# Mutating a minibinder against a YCII-related domain-containing protein

The site on this YCII-related domain-containing protein posed a problem of mixed chemistry. Its largely helical surface combined arginines, histidines and acidic residues with nonpolar side chains, so a binder had to cover hydrophobic groups while leaving charged ones paired or solvated.

Target sequence: MAATPQVDFALDTYECIVLYPGPSGRALPEETVQRLQAEHLHHMQALQRRGFILVDGSVDGPAREPDPPIGFGLARTGSVDDVRSVMEADPAVQAGLYRVDVLTFLCPAGSLEFPLAAKQR

Starting binder, 89 residues: MSEIIRKLAEDTLDELREVFRKVVEEGEELQPENVVTDAAPMVALVRQGPVDEDLRKEIIEVFEEGADLMDPEEEDGKRLREHIEELKQ

Co-folded model of the target and the binder:
Amino acid sequence: MAATPQVDFALDTYECIVLYPGPSGRALPEETVQRLQAEHLHHMQALQRRGFILVDGSVDGPAREPDPPIGFGLARTGSVDDVRSVMEADPAVQAGLYRVDVLTFLCPAGSLEFPLAAKQR
Amino acid sequence: MSEIIRKLAEDTLDELREVFRKVVEEGEELQPENVVTDAAPMVALVRQGPVDEDLRKEIIEVFEEGADLMDPEEEDGKRLREHIEELKQ
């Protein structure tokens, strides 16, 4: 992995999910947007309850680019492709309200724990 | 379909069966919007790649259990029946 840093400690590997405004959001009626937002939340909560996603959340900040990210999550399935497939099945992504990238995330081993995923089971 | 995605699908179906059992056996109120919201991602996953015949049949059976508990003239009942027909192609 060309992006792996040269360090003297072990790394943990995760799949990170980055959520962005989608191409169709401005064209959708307000009631459709509200429904898709609720369906997205339900989908993410179900994925977290089932242990597929460890954590998800909203992100906000001054934009340096068009269409800055609006969400971030982490999974540890061992497969970026599986996580991408499941995120693409999200009704809000299917309708174009959101779009998603799924990437590999590396951090020092033991940096993260996920008590919210355990409590939601 | 990968084993990870298969497990996610089976867990979703198990949760739906438990919801339906509570409605039928314990008199809980069905929330049709939640059933449809669980169903739509499963249909999308089936469309993304091959799924074995047994899983497809299981998904259809569970969705039909849900549809039988819903008003066929209301939006959510219609949406779930549309998903069932899509899976039967």

All structures and outcomes here came from computation, not from measurement.

The starting binder met the target mainly through its first two helices. Each variant was made from the current lead and compared with it. Mutations always refer to the binder, and target residues are identified as such.

## 1. F20Y

F20, in helix 1, had no lasting contact with the target. Once F20Y was made, the predicted interaction stayed about as it was. Y20 made no lasting contact either, which probably explains why the added hydroxyl mattered little. The starting design remained the lead.

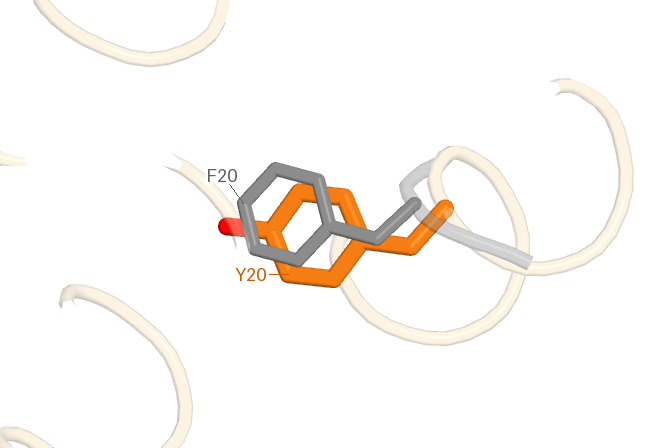
F20Y, with the old side chain gray and the new one orange; target residues, blue in close-ups, are too distant to appear here. Only one of the repeated predictions is pictured each time, with dashes for its possible hydrogen bonds; the text follows the consensus of the predictions, so the two can differ.

## 2. S2T, I4D, L8I, D11N

Loop residue S2 hydrogen-bonded to target D82. In helix 1, I4 lay against target F52 and T77, L8 against target L47, R50, F52 and V86, and D11 against target R50. In silico, the four mutations lowered affinity sharply, and they were discarded.

The variant could not be placed reliably on the target. A charge beside target F52, or a β-branched side chain in place of L8, may have spoiled the nonpolar packing, but neither was tested alone.

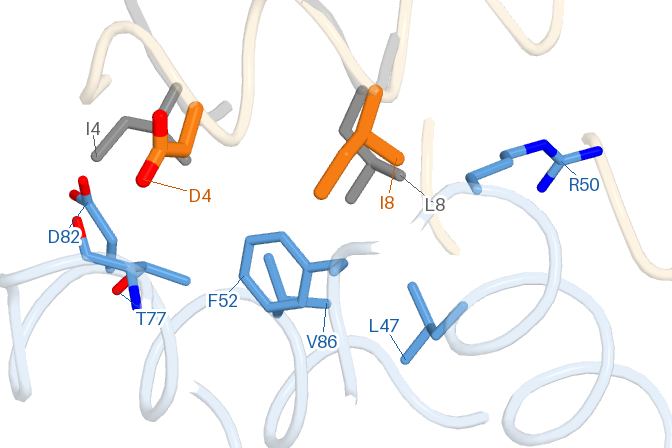
L8I and I4D overlaid on the earlier pose, with target L47, R50, F52, T77, D82 and V86.

## 3. A9V, P50V

Valine replaced A9 in helix 1 and P50 in a loop, neither of which touched the target consistently. The predicted outcome for binding was an improvement, and this variant became the current lead.

V9 still had no regular contact and V50 only grazed target S85. Binder I5 lost its contact with target V86, as did binder N34 with target H42. These contacts did not explain the gain.

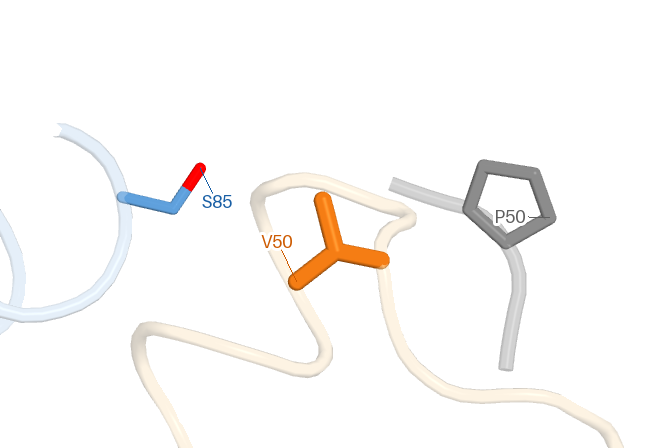
P50V near target S85, with the old binder overlaid on the new pose.

## 4. V23A, D38E, D54E, E73N

D38, in helix 2, rested on target H42 and hydrogen-bonded to it. V23 (helix 1), D54 (helix 3) and E73 (a loop) had no persistent target contacts. The variant showed improved predicted binding, and all four mutations were carried forward.

E38 kept both interactions with target H42 and added salt bridges to target R49 and R50. Glutamate's extra methylene plausibly brought the carboxylate within reach of the arginines, although the other mutations may have contributed.

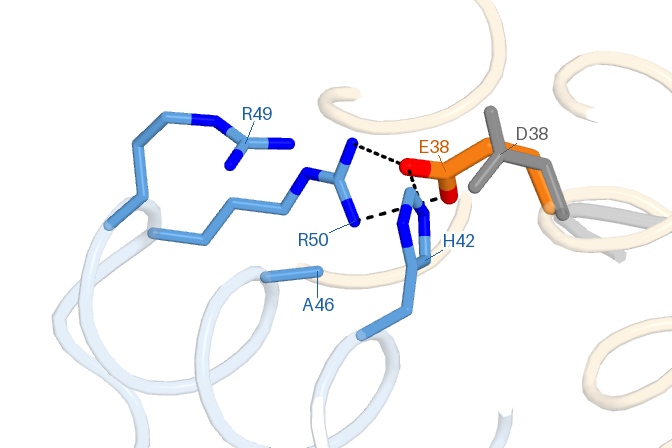
D38E with target H42, A46, R49 and R50.

## 5. I4M, E15Y, P41Q, Q48M

I4 touched target F52 and T77, while E15, also in helix 1, formed salt bridges with target R49 and R50. In helix 2, P41 met target H43 and A89, and Q48 hydrogen-bonded to target S85. The computed consequence for complex formation was little difference, so the lead stood.

M4 retained only target T77, and Y15 leaned on target R50 without the salt bridges. However, Q41 hydrogen-bonded to target H43, M48 spread over target S85, E88 and A89, and binder R79 paired with target E39. Gains and losses may have cancelled.

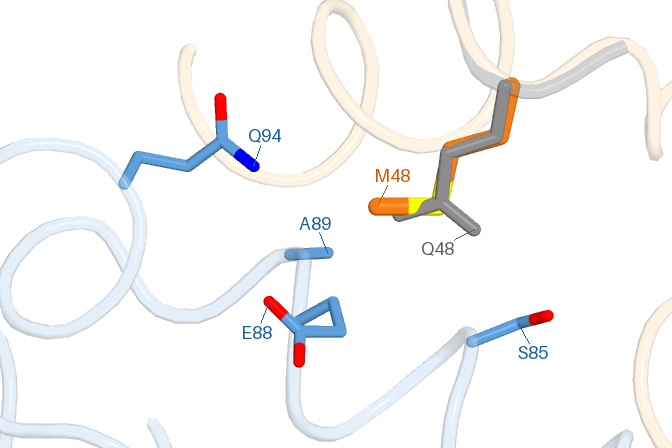
Q48M with target S85, E88, A89 and Q94.

## 6. E15D, A44F, L45A, Q48M

E15 paired with target R49 and R50. Along helix 2, A44 touched target A89 and Q94, L45 covered target S85, V86 and A89, and Q48 bonded to target S85. The mutations greatly weakened predicted binding and were not kept.

No dependable model of the complex emerged. Q48M had been tolerated in variant 5, so crowding by F44, lost packing at A45 or the shorter reach of D15 seemed likelier causes.

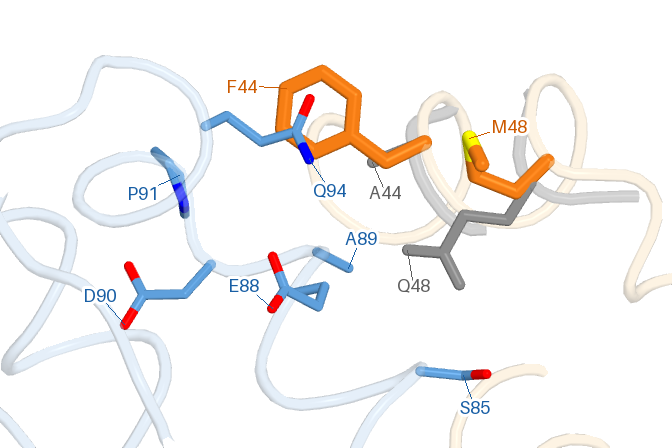
A44F and Q48M overlaid on the earlier pose, with target S85, E88, A89, D90, P91 and Q94.

## 7. I4V, I5A, T37K, R79L

I4 contacted target F52 and T77, its neighbor I5 target D82, and T37 in helix 2 target H42. R79, in helix 4, sat near the similarly charged target R35. Once these mutations were made, the modelled interaction was severely undermined, and the lead was retained.

V4 and K37 kept their predecessors' partners, whereas A5 and L79 had none. Binder E38 stopped packing against target H42, and binder R47 lost a hydrogen bond to target Q94. Trimming I5 and adding a positive charge near a basic surface may both have hurt.

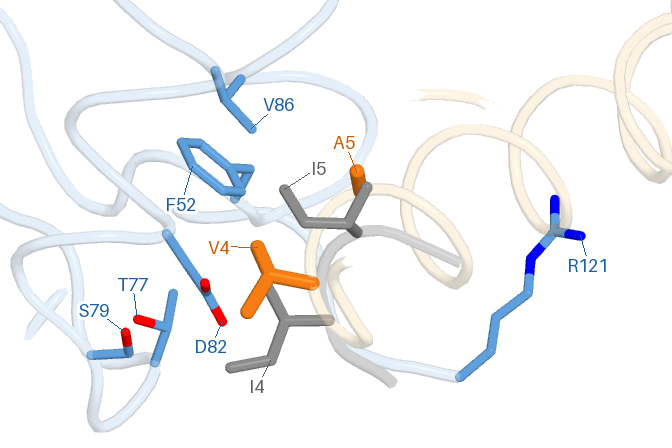
I4V and I5A with target F52, T77, S79, D82, V86 and R121.

## 8. A44W

The small A44 side chain sat against target A89 and Q94. In silico, A44W alone lowered affinity greatly, and it was rejected.

W44 touched the same residues, but hydrogen bonds from binder R47 to target Q94 and from binder Q48 to the target S85 backbone disappeared, as did binder K7's contact with target R121. The bulky indole probably kept the binder from seating closely.

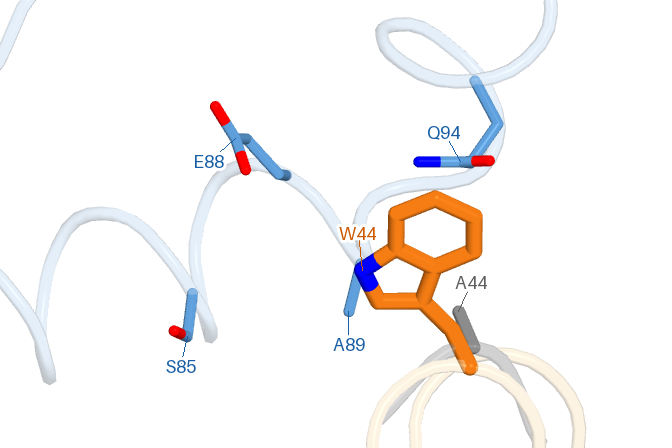
A44W with target S85, E88, A89 and Q94.

## 9. I5W, K7Y, E38H, R47Y

In helix 1, I5 touched target D82 and K7 target R121. In helix 2, E38 engaged target H42, R49 and R50, and R47 bonded to target Q94. All four were changed to aromatic residues, and the predicted outcome was a steep decline. The lead stayed.

The binder's position became uncertain. Removing the E38 carboxylate and adding large rings were plausible causes that could not be separated.

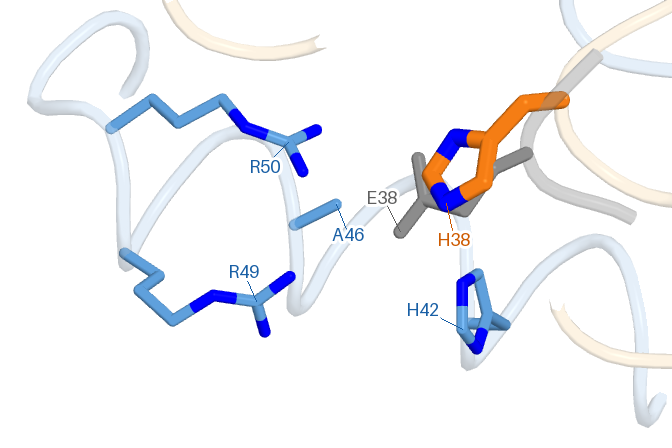
E38H overlaid on the earlier pose, with target H42, A46, R49 and R50.

## 10. I4T, A39G

I4 lay on target F52 and T77, while A39 in helix 2 had no regular target partner. The variant showed essentially unchanged predicted binding and was not adopted.

T4 preserved both contacts, and G39 gained none. Threonine is β-branched like isoleucine and apparently supplied enough of the same shape.

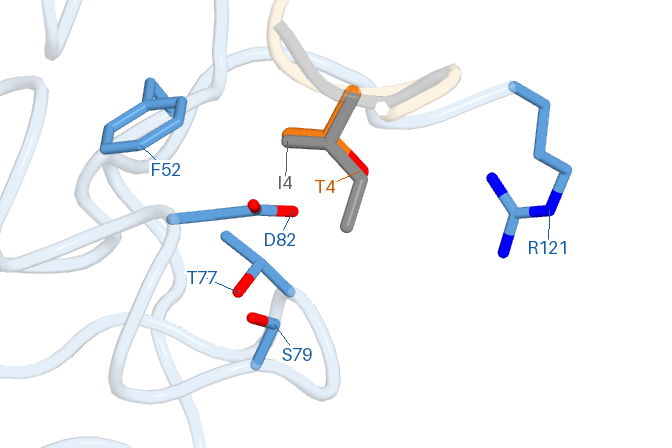
I4T with target F52, T77, S79, D82 and R121.

## 11. I4V, K7A, L8M, D11E

Along helix 1, I4 met target F52 and T77, K7 target R121, and D11 target R50, while L8 nestled among target L47, R50, F52 and V86. The computed consequence for complex formation was a loss, leaving the lead in place.

V4 added target D82 and E11 stayed on target R50, but A7 lost target R121 and M8 lost target R50. Binder L45 also parted from target V86. Poorer packing around position 8 was one possible explanation.

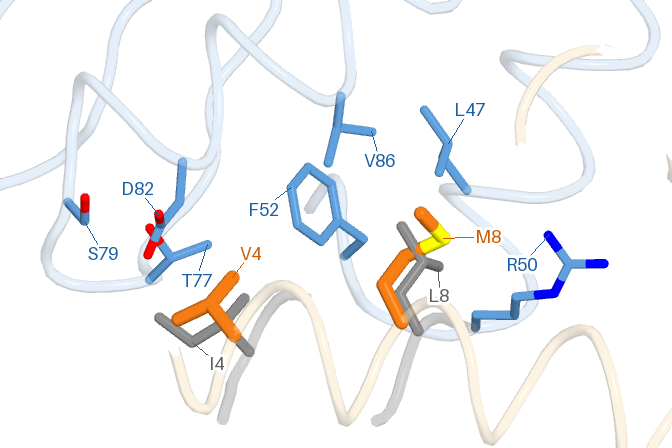
L8M and I4V with target L47, R50, F52, T77, S79, D82 and V86.

## 12. S2Y, E15Y, Q48Y, R79S

S2 and Q48 hydrogen-bonded to target D82 and S85 respectively, E15 paired with target R49 and R50, and R79 lay near target R35. The mutations drastically weakened predicted binding and were dropped.

No trustworthy arrangement of the complex was found. Because variant 5 had tolerated E15Y, suspicion fell more on the other changes, particularly the large rings at positions 2 and 48.

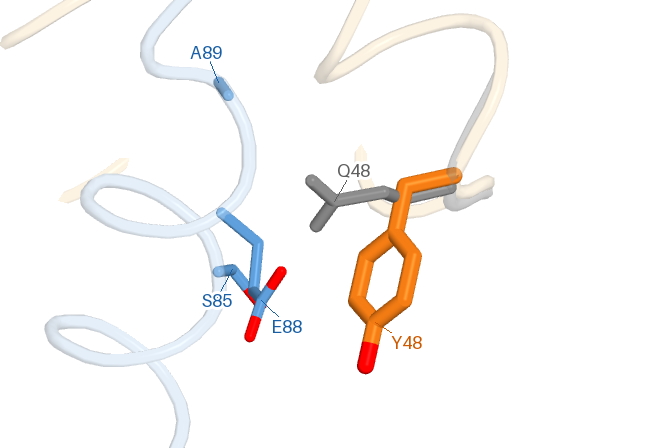
Q48Y overlaid on the earlier pose, with target S85, E88 and A89.

## 13. P41V

In the current lead, P41 rested on target H43 and A89. Once P41V was made, the predicted interaction was strengthened, and the variant took over as lead.

V41 contacted target H43 and P91. Binder N34 regained target H42, and binder R79 formed a salt bridge with target E39. Meanwhile binder K7, E38 and L45 lost target R121, R49 and S85 respectively. Valine restores the backbone NH that proline lacks and may have let helix 2 settle differently. Similar shifts accompanied P41Q in variant 5 without a net gain, so valine's compact nonpolar shape may also have mattered.

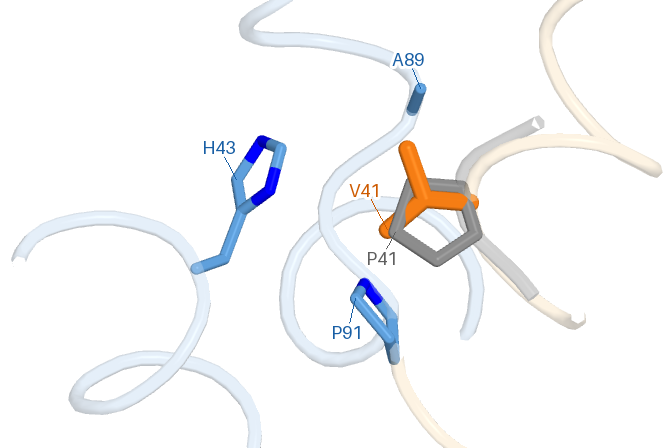
P41V with target H43, A89 and P91.

## 14. I4H, T12D

I4 now touched target T77 and D82, and T12 in helix 1 hydrogen-bonded to target R50. In silico, the pair of mutations lowered affinity, and neither was kept.

H4 bonded to the target T77 backbone, and D12 formed a salt bridge with target R50, but binder E38 lost its own bridge to that arginine. The two carboxylates may have competed for one partner.

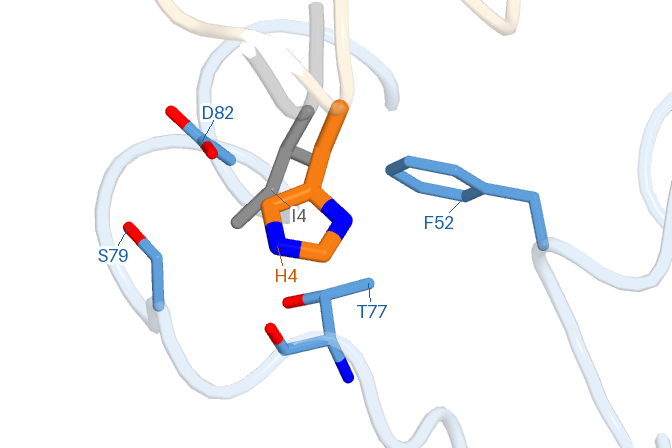
I4H with target F52, T77, S79 and D82.

## 15. E38L

Leucine replaced E38, which had packed against and hydrogen-bonded to target H42 while pairing with target R50. The predicted outcome was a decline, so glutamate stayed.

L38 kept the packing but made neither polar interaction. As a single mutation, this suggested that the carboxylate itself was valuable.

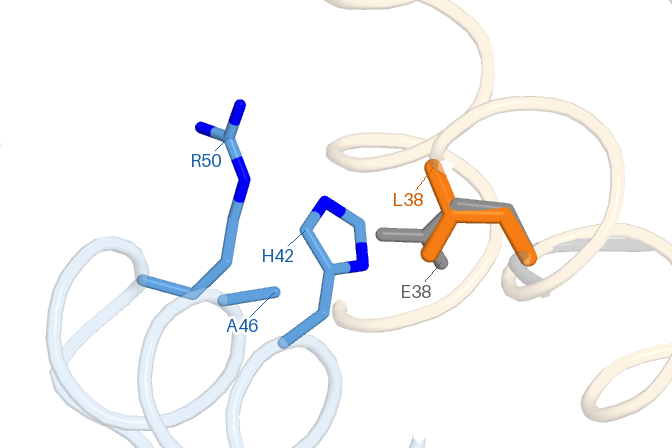
E38L with target H42, A46 and R50.

## 16. T12F, L45F

T12 bonded to target R50, and L45 lay against target A89. The variant showed reduced predicted binding and was set aside.

F12 touched target A46 and R50, and F45 target V86 and A89. However, the T12 hydrogen bond was gone, along with binder E38's salt bridge to target R50 and a hydrogen bond from binder Q48 to target S85. The added nonpolar contact apparently did not repay those losses.

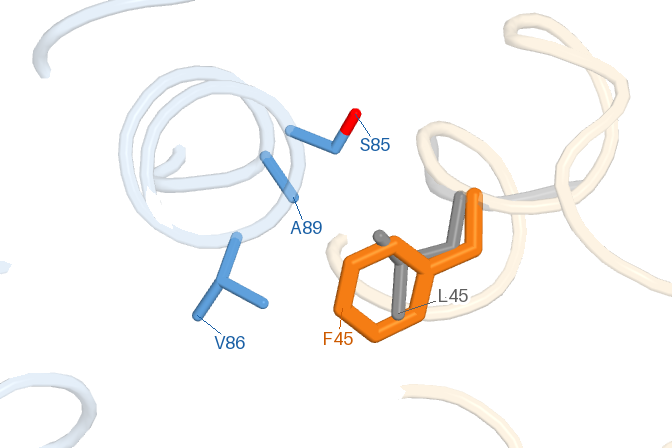
L45F with target S85, V86 and A89.

## The resulting design

Variant 13 was the best overall, carrying A9V, V23A, D38E, P41V, P50V, D54E and E73N. Its interface was modelled with confidence, and its predicted binding was far better than that of the starting design.

Final sequence: MSEIIRKLVEDTLDELREVFRKAVEEGEELQPENVVTEAAVMVALVRQGVVDEELRKEIIEVFEEGADLMDPNEEDGKRLREHIEELKQ

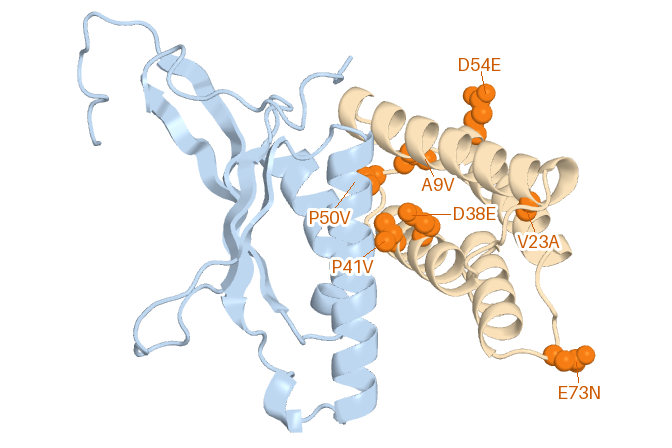
The final complex, with the target pale blue, the binder pale orange and side chains that differ from the start as orange spheres.

## What the target wanted from a binder

The predictions favored long acidic side chains facing target R49 and R50. Evidence was clearest for binder E38, which also hydrogen-bonded to target H42. Binder E15 paired with both arginines, and neutral T12 bonded to target R50.

They also favored aliphatic packing: binder L8 among target L47, F52 and V86, V41 against target H43 and P91, and a small A44 beside L45 at target A89. Binder S2 and Q48 supplied hydrogen bonds to target D82 and S85, though neither was mutated alone. Binder position 4 accepted threonine or methionine in combination with other changes.

The clearest things to avoid were a bulky ring at binder position 44 and a nonpolar replacement for E38. Less direct evidence argued against aspartate or phenylalanine at position 12, replacing L8, and adding several aromatic residues across the interface.